# Designing a nanobody against UPF0473 protein EROP_13370

The target is UPF0473 protein EROP_13370, from Bacillota: MLDSNSLYVKDENGEEVKMTILFTFDAPEGAQYVVFQKAGSEDGEIYASRYNDEGELIPIGSDEEWDMVEEVINTFIEDEENAED

The starting nanobody, numbered sequentially along its chain, is: DVQLVESGGGLVQAGGSLRLSCAASGFTFSKYTMYWGRQAPGKGREWVSGINGSGSMTAYASSVKGRFTISRDNAKNTLYLQMNNLKPEDTALYYCARVRLRKEGRKLFLSWHWGQGTQVTVSS

The two are predicted to dock like this:
Amino acid sequence: MLDSNSLYVKDENGEEVKMTILFTFDAPEGAQYVVFQKAGSEDGEIYASRYNDEGELIPIGSDEEWDMVEEVINTFIEDEENAED
Amino acid sequence: DVQLVESGGGLVQAGGSLRLSCAASGFTFSKYTMYWGRQAPGKGREWVSGINGSGSMTAYASSVKGRFTISRDNAKNTLYLQMNNLKPEDTALYYCARVRLRKEGRKLFLSWHWGQGTQVTVSS
């Protein structure tokens, strides 16, 4: 359960990087996911992770898990390939 | 040109309600996921709520769930945010955004187009 609109992730040096939460969702089996990006992001890259009831991030552990998460993101957020303008 | 124009902000006492509108033009509104975000003075932007093109899927930040309702009227090219039971911590510049997903291999990126915002001030 995430209590704020921000979260912090440790980088390779152990220093915390502030992230902005974009949205969350629950998978059908009950696993919880958060989609986020670096605070002040310039390139627009987003990331996703599983989280537990304490708000701790659990890395996505397989390509199969990632493929499911990506499908949910794509269903919610319309991609450029599907947009007509 | 893509344009997003927010309206409906104002001063309201805690516990009150406001309905924000976002008028969209210059693109096929029904094809795009839309967001409401907000930014309090001295703070970064935070997400509030999102809704996909058809309106079939919605999402809310935990801080507003149960109090705010996002909706859209694709015939009028308008996005709405109904805000109930407002609290002083809801004070912020509220803006709508059009968002699109771009993929490069396994990396995902968002492209944003932001409105200018409408001020909501909640007094205690």
């Amino acid at each position: 359960m995430l209590d704020s609109n921000s979260l912090y992730v440790k980088d390779e040096n152990g220093e915390e990087v502030k992230m902005t939460i974009l949205f969350t969702f629950d998978a059908p089996e009950g696993a919880q996911y958060v989609v986020f990006q670096k605070a002040g992001s310039e390139d627009g890259e987003i990331y996703a992770s599983r989280y537990n009831d304490e708000g701790e991030l659990i890395p996505i552990g397989s390509d199969e898990e990632w493929d499911m998460v990506e499908e949910v993101i794509n269903t919610f957020i319309e991609d450029e390939e599907n947009a007509e303008d | 040109d893509v344009q997003l124009v927010e309206s409906g902000g104002g001063l309201v006492q805690a516990g009150g309600s406001l309905r924000l509108s976002c008028a969209a033009s210059g693109f096929t509104f029904s094809k795009y996921t839309m967001y409401w975000g907000r930014q309090a003075p001295g703070k970064g932007r935070e997400w509030v709520s999102g809704i996909n093109g058809s309106g079939s899927m919605t999402a809310y930040a935990s801080s507003v769930k149960g109090r705010f309702t996002i909706s859209r009227d694709n015939a009028k090219n308008t996005l709405y945010l109904q805000m109930n039971n407002l609290k002083p911590e809801d004070t912020a510049l509220y803006y709508c955004a059009r968002v699109r997903l771009r993929k490069e291999g396994r990396k995902l990126f968002l492209s944003w187009h932001w409105g200018q915002g409408t001020q909501v001030t909640v007094s205690s």

All structures and changes in binding described here are computed predictions, not measurements.

## Trial 1

Problem: What happens when the binder swaps tyrosine 35 to histidine in CDR1 and isoleucine 51 to valine in CDR2? Tyr35 hydrogen-bonds to the target's Leu22 backbone and rests against its Phe76, which Ile51 only grazes.

Solution: The pair is predicted to be strongly deleterious, and the starting design stays. No reliable binding pose emerges. The shorter histidine may fail to reach the target backbone, though neither swap is tested alone.

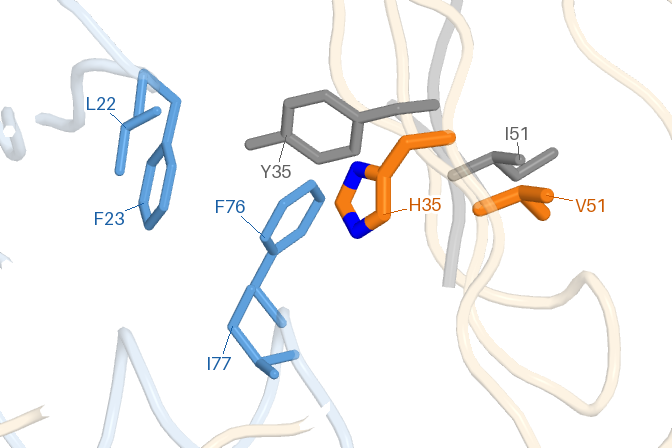
Tyrosine 35 to histidine and isoleucine 51 to valine near target Leu22 and Phe76, with old side chains gray, new ones orange and target residues blue. Each close-up shows one of several predicted models, with close polar atoms joined by dashes; the text goes by what most predictions agree on, which may be fewer bonds.

## Trial 2

Problem: Binder Gly53 in CDR2 skims target Glu78. Leu101 in CDR3 lies against target Ile73, Asn74 and Ile77, with backbone hydrogen bonds to Glu78 and Glu80. How do glycine 53 to lysine and leucine 101 to arginine fare?

Solution: They are predicted to be neutral and are not kept. Lys53 meets target Glu78, while Arg101 leaves Ile73 but hydrogen-bonds to Asn74 and forms a salt bridge with Asp79. Binder Lys103 and Arg106 lose salt bridges, so gains and losses may cancel.

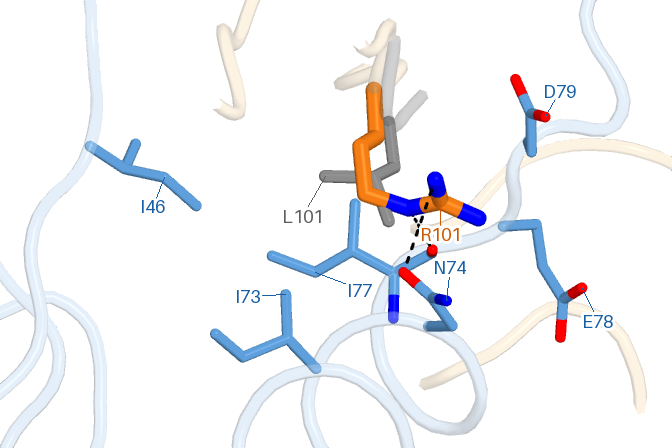
Leucine 101 to arginine among target Ile73, Asn74, Ile77 and Asp79.

## Trial 3

Problem: In CDR2, binder Asn52 makes faint contact with target Thr75 and Phe76, as Gly53 does with Glu78. What follows from swapping asparagine 52 to tyrosine and glycine 53 to lysine?

Solution: The predicted effect is negative, so the starting design remains. The binder cannot be placed with confidence, which leaves no contacts to explain the result.

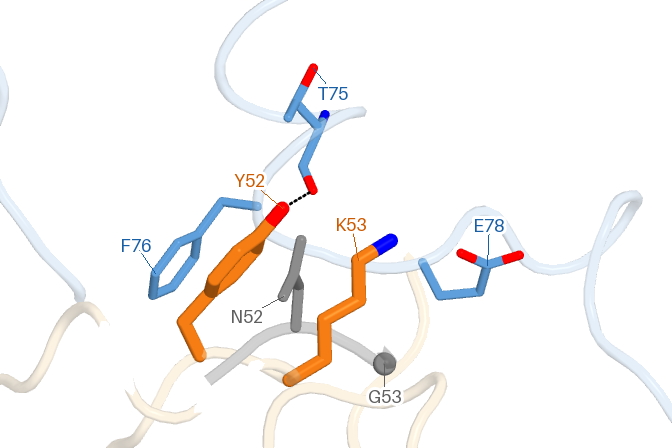
Asparagine 52 to tyrosine and glycine 53 to lysine beside target Thr75, Phe76 and Glu78.

## Trial 4

Problem: Binder Gly53 sits at the edge of target Glu78, and Arg98 in CDR3 forms a salt bridge with target Asp85. What do glycine 53 to serine and arginine 98 to glutamate do?

Solution: Together they are predicted to be beneficial, and both enter the best design so far. Ser53 touches and hydrogen-bonds to target Glu78, while binder Glu98 has no lasting partner. A small hydroxyl donor suits a carboxylate and may outweigh the lost salt bridge, but either swap could contribute.

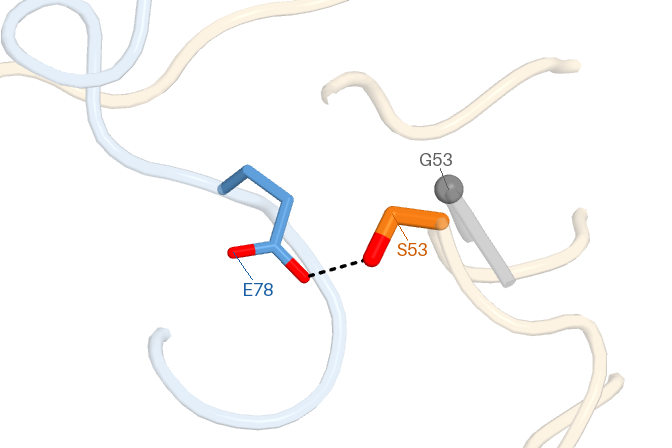
Glycine 53 to serine beside target Glu78.

## Trial 5

Problem: Binder Ile51 grazes target Phe76, and Lys107 in CDR3 lies along target Glu45. How does the design respond to isoleucine 51 to leucine and lysine 107 to tyrosine?

Solution: The swaps are predicted to be deleterious and are dropped. Leu51 remains marginal, and Tyr107 hardly reaches target Glu45. Removing a positive charge beside an acidic residue is a plausible cost.

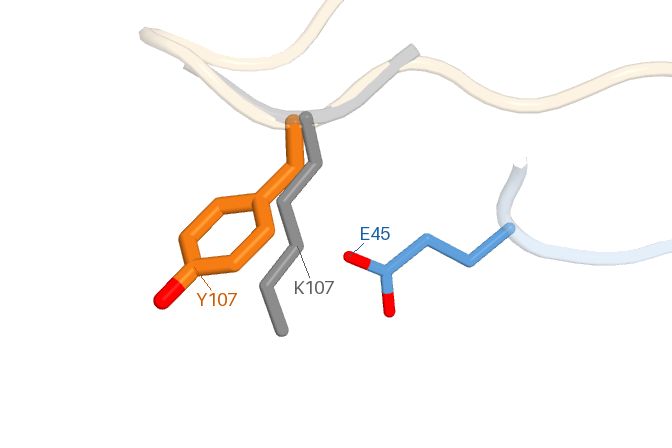
Lysine 107 to tyrosine beside target Glu45.

## Trial 6

Problem: In CDR3, binder Leu108 pairs its backbone with target Ile46 and nestles against Ile46, Trp66, Glu70 and Ile73. Binder Ser111 hydrogen-bonds to target Glu80. What about leucine 108 to histidine with serine 111 to arginine?

Solution: The predicted effect is strongly negative, and neither is kept. Arg111 gains a salt bridge with target Glu80. His108 keeps the backbone bond but loses target Trp66 and Ile73, suggesting that a polar ring fills this largely hydrophobic site poorly.

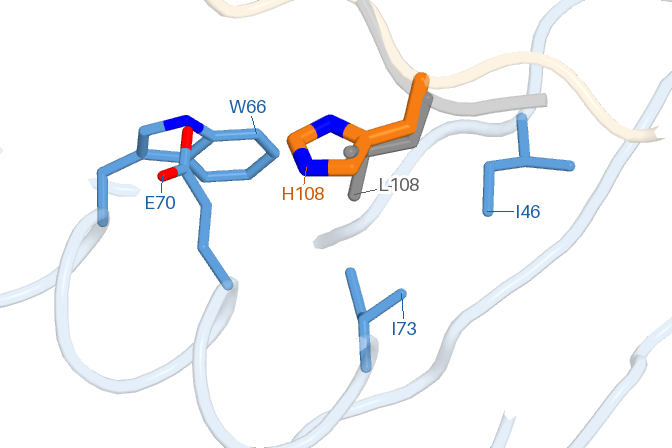
Leucine 108 to histidine among target Ile46, Trp66, Glu70 and Ile73.

## Trial 7

Problem: Binder Leu101 covers target Ile73, Asn74 and Ile77, while its neighbor Arg102 only brushes target Asp43 and Glu80. What comes of leucine 101 to tyrosine and arginine 102 to glycine?

Solution: This variant is predicted to be strongly deleterious and is set aside. Its pose is uncertain. The ring may be too bulky, or glycine may loosen CDR3 where its backbone bonds to the target.

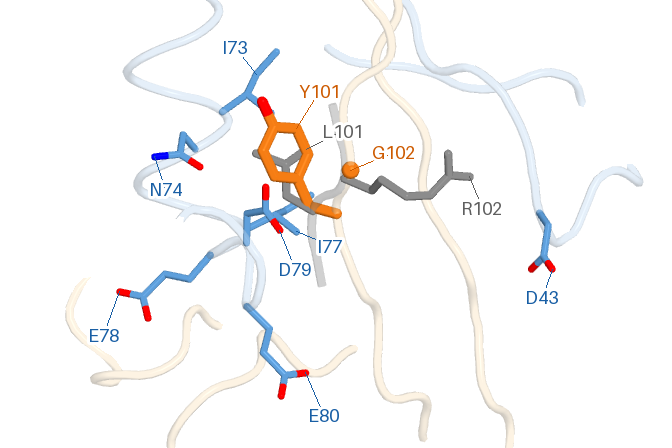
Leucine 101 to tyrosine and arginine 102 to glycine near target Asp43, Ile73, Ile77 and Glu80.

## Trial 8

Problem: Binder Tyr35 hydrogen-bonds to the target's Leu22 backbone, and Gly50 in CDR2 scarcely meets target Phe76. What results from tyrosine 35 to asparagine and glycine 50 to tyrosine?

Solution: The predicted effect is strongly negative, leaving the best design so far unchanged. No dependable complex is modelled. Asparagine may be too short to preserve the hydrogen bond, and a ring at position 50 may crowd the interface.

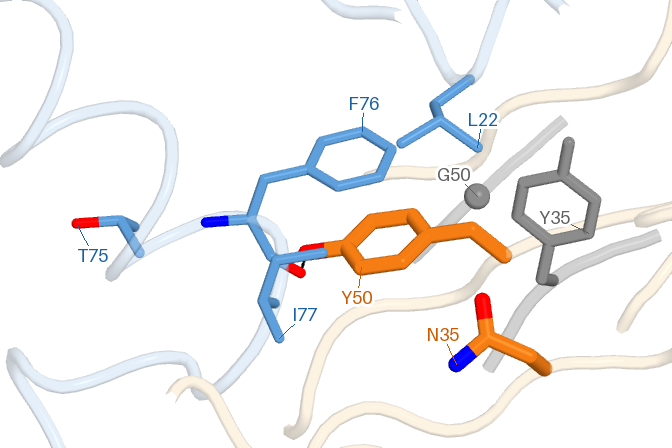
Glycine 50 to tyrosine and tyrosine 35 to asparagine near target Leu22, Phe76 and Ile77.

## Trial 9

Problem: Binder Ala59 in CDR2 touches target Phe76, and Arg100 in CDR3 rests on target Glu80. How do alanine 59 to valine and arginine 100 to isoleucine perform?

Solution: They are predicted to be deleterious and are discarded. Val59 adds target Phe23, and Ile100 adds target Asp79 and Ala83, but binder Val99 loses target Ile77. The added contacts may not repay the cost of replacing a positive charge with a hydrocarbon among acidic residues.

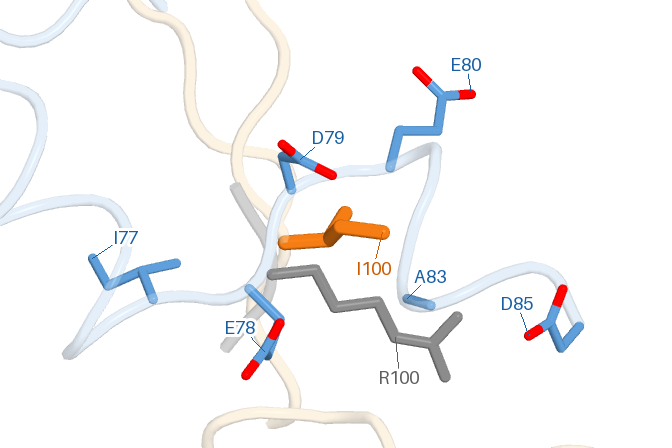
Arginine 100 to isoleucine near target Asp79, Glu80 and Ala83.

## Trial 10

Problem: In CDR3, binder Leu110 pairs its backbone with target Gly44 and sits against Ile46 and Ile77. Binder Leu101 also touches that Ile77. What happens with leucine 101 to histidine and leucine 110 to tyrosine?

Solution: The pair is predicted to be strongly deleterious and goes no further. There is no trustworthy pose to inspect, but flat, more polar rings may fit the target's isoleucines less well than leucines do.

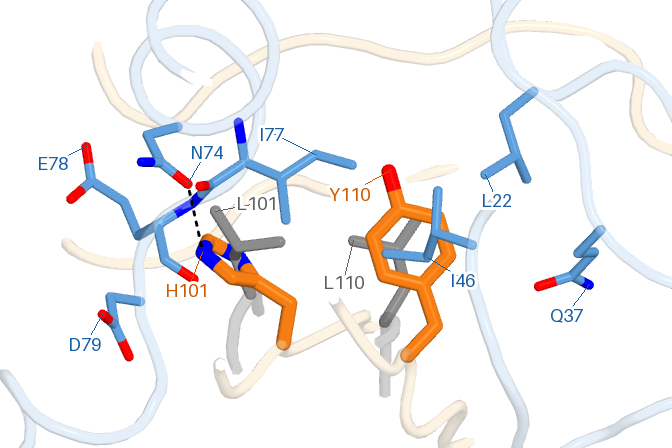
Leucine 101 to histidine and leucine 110 to tyrosine near target Leu22, Ile46, Asn74 and Ile77.

## Trial 11

Problem: Binder Ser53 hydrogen-bonds to target Glu78, and Leu108 occupies the site formed by target Ile46, Trp66, Glu70 and Ile73. What is the effect of serine 53 to glycine and leucine 108 to glutamine?

Solution: The predicted effect is strongly negative, so serine and leucine stay. Gly53 lets go of target Glu78, and Gln108 holds only target Ile46. The backbone bond at 108 again survives, pointing to lost side-chain packing, perhaps compounded by the missing serine.

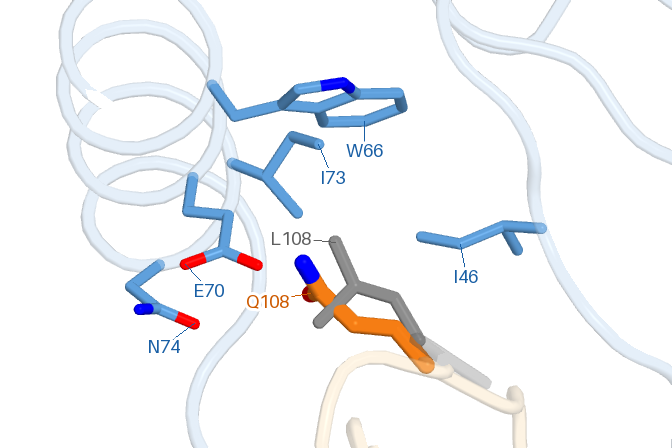
Leucine 108 to glutamine among target Ile46, Trp66, Glu70 and Ile73.

## Trial 12

Problem: Binder Gly50 just reaches target Phe76, while Leu110 spans target Ile46 and Ile77. Where do glycine 50 to tryptophan and leucine 110 to serine lead?

Solution: These swaps are predicted to be strongly deleterious and are rejected. The binder finds no convincing placement. Tryptophan could be too large, serine could leave a hydrophobic patch uncovered, or both.

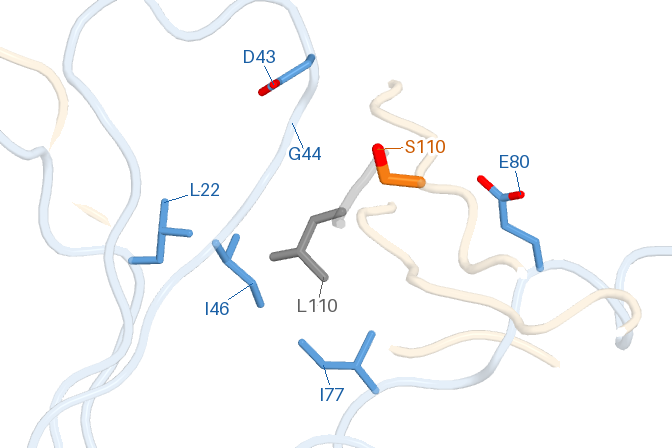
Leucine 110 to serine near target Gly44, Ile46 and Ile77, with the variant laid onto the earlier design's pose.

## Trial 13

Problem: Binder Ala59 offers only a methyl side chain near target Phe76. What does alanine 59 to phenylalanine do on its own?

Solution: It is predicted to be beneficial and joins Ser53 and Glu98 in the best design so far. Phe59 reaches target Ile21, Leu22 and Phe23, and binder Tyr32, Thr33 and Tyr35 gain contacts too. The credit belongs to this swap, probably because the ring covers hydrophobic strand surface beyond alanine's reach.

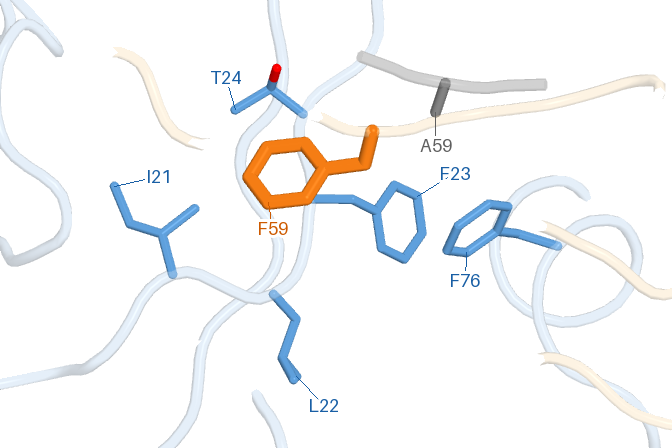
Alanine 59 to phenylalanine near target Ile21, Leu22, Phe23 and Phe76.

## Trial 14

Problem: Binder Ser53 hydrogen-bonds to the negatively charged target Glu78. How does serine 53 to arginine compare?

Solution: The predicted effect is negative, and serine is retained. Arg53 forms a salt bridge with target Glu78, but binder Tyr32 loses that residue, and binder Lys103 and Ser111 lose hydrogen bonds to target Asn74 and Glu80, respectively. The long side chain seems to disturb more than it adds.

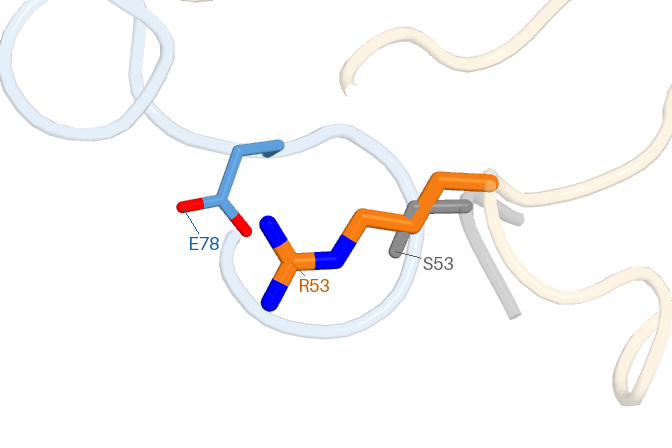
Serine 53 to arginine beside target Glu78.

## Trial 15

Problem: Binder Tyr32 in CDR1 touches target Glu78 and Asn82, hydrogen-bonding to the latter's backbone. Leu110 now contacts target Leu22, Ile46 and Ile77. What follows from tyrosine 32 to phenylalanine and leucine 110 to phenylalanine?

Solution: The combination is predicted to be deleterious and is not adopted. Phe110 keeps leucine's partners, whereas Phe32 trades its contacts for target Ala83. The missing hydroxyl may be responsible, though extra bulk at 110 cannot be excluded.

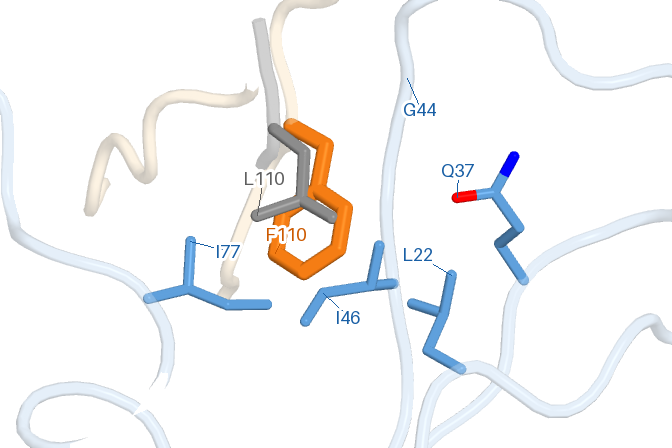
Leucine 110 to phenylalanine among target Leu22, Gly44, Ile46 and Ile77.

## Trial 16

Problem: Binder Phe27 in CDR1 has only glancing contact with target Asp85, as Gly50 does with target Phe76. How do phenylalanine 27 to tyrosine and glycine 50 to isoleucine fare?

Solution: The predicted effect is positive, and both are carried forward. Tyr27 makes no persistent contact, while Ile50 settles against target Phe23, Phe76 and Ile77. Binder framework residue Trp47 gains target Phe23 and Thr24. Isoleucine plausibly fills a hydrophobic gap too tight for tyrosine or tryptophan, although no swap at 50 is tested alone.

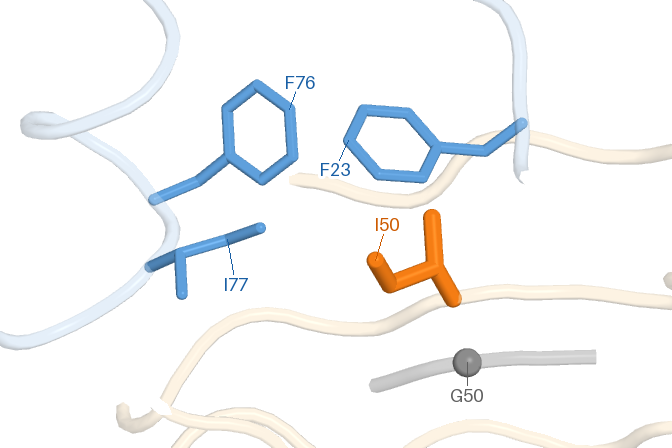
Glycine 50 to isoleucine among target Phe23, Phe76 and Ile77.

## Trial 17

Problem: Binder Leu101 lies on target Ile73, Asn74 and Ile77, and Leu108 on target Ile46, Trp66 and Glu70. What comes of leucine 101 to arginine and leucine 108 to asparagine?

Solution: The pair is predicted to be strongly deleterious, so both leucines remain. The pose shifts. Arg101 bonds to target Asn74 and Asp79 but loses Ile73, while Asn108 hydrogen-bonds to target Glu70 but loses Trp66. Since Arg101 appears in a neutral pair in trial 2, the polar residue at 108 is the likelier cause.

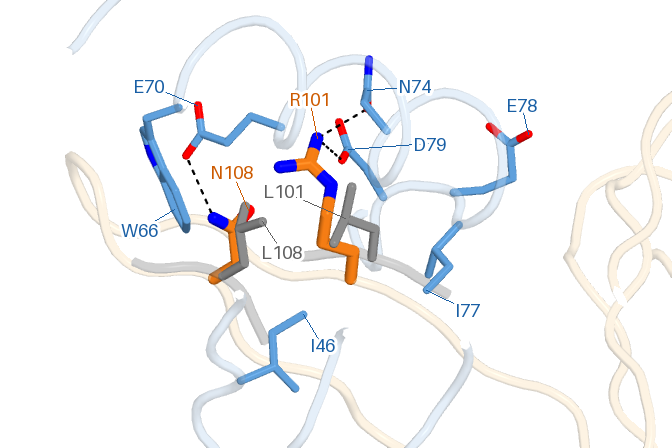
Leucine 101 to arginine and leucine 108 to asparagine near target Ile46, Trp66, Glu70, Asn74 and Asp79.

## What this target wants from a binder

The overall best design comes from trial 16 and carries Tyr27, Ile50, Ser53, Phe59 and Glu98. Relative to the start, the predicted effect is strongly positive, and the interface is modelled with confidence.

Its sequence is: DVQLVESGGGLVQAGGSLRLSCAASGYTFSKYTMYWGRQAPGKGREWVSIINSSGSMTFYASSVKGRFTISRDNAKNTLYLQMNNLKPEDTALYYCAEVRLRKEGRKLFLSWHWGQGTQVTVSS

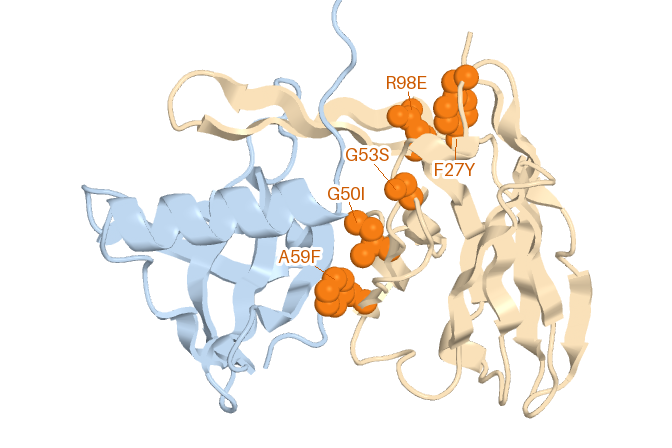
The whole final complex, with the target pale blue, the binder pale orange and side chains that differ from the start as orange spheres.

The predictions favor a hydrophobic core. Binder leucines at 101, 108 and 110 cover target Ile46, Trp66, Ile73 and Ile77 while hydrogen-bonding through their backbones. In CDR2, a medium aliphatic residue at 50 and phenylalanine at 59 extend the coverage to target Phe23, Phe25 and Phe76.

Around that core, they favor keeping the binder's polar partners: Tyr35 for the target's Leu22 backbone, and Arg100, Lys103, Arg106 and Lys107 for its acidic side chains. Serine is preferred to arginine at binder position 53, although its hydrogen bond is not among the final contacts.

The predictions disfavor variants with polar residues at binder position 108, rings at 101 or 110, serine at 110, large aromatics at 50 or shorter side chains at 35, though all of this evidence comes from paired swaps. Even on this acidic target, they give little reward for a new salt bridge that comes at the expense of existing packing or hydrogen bonds.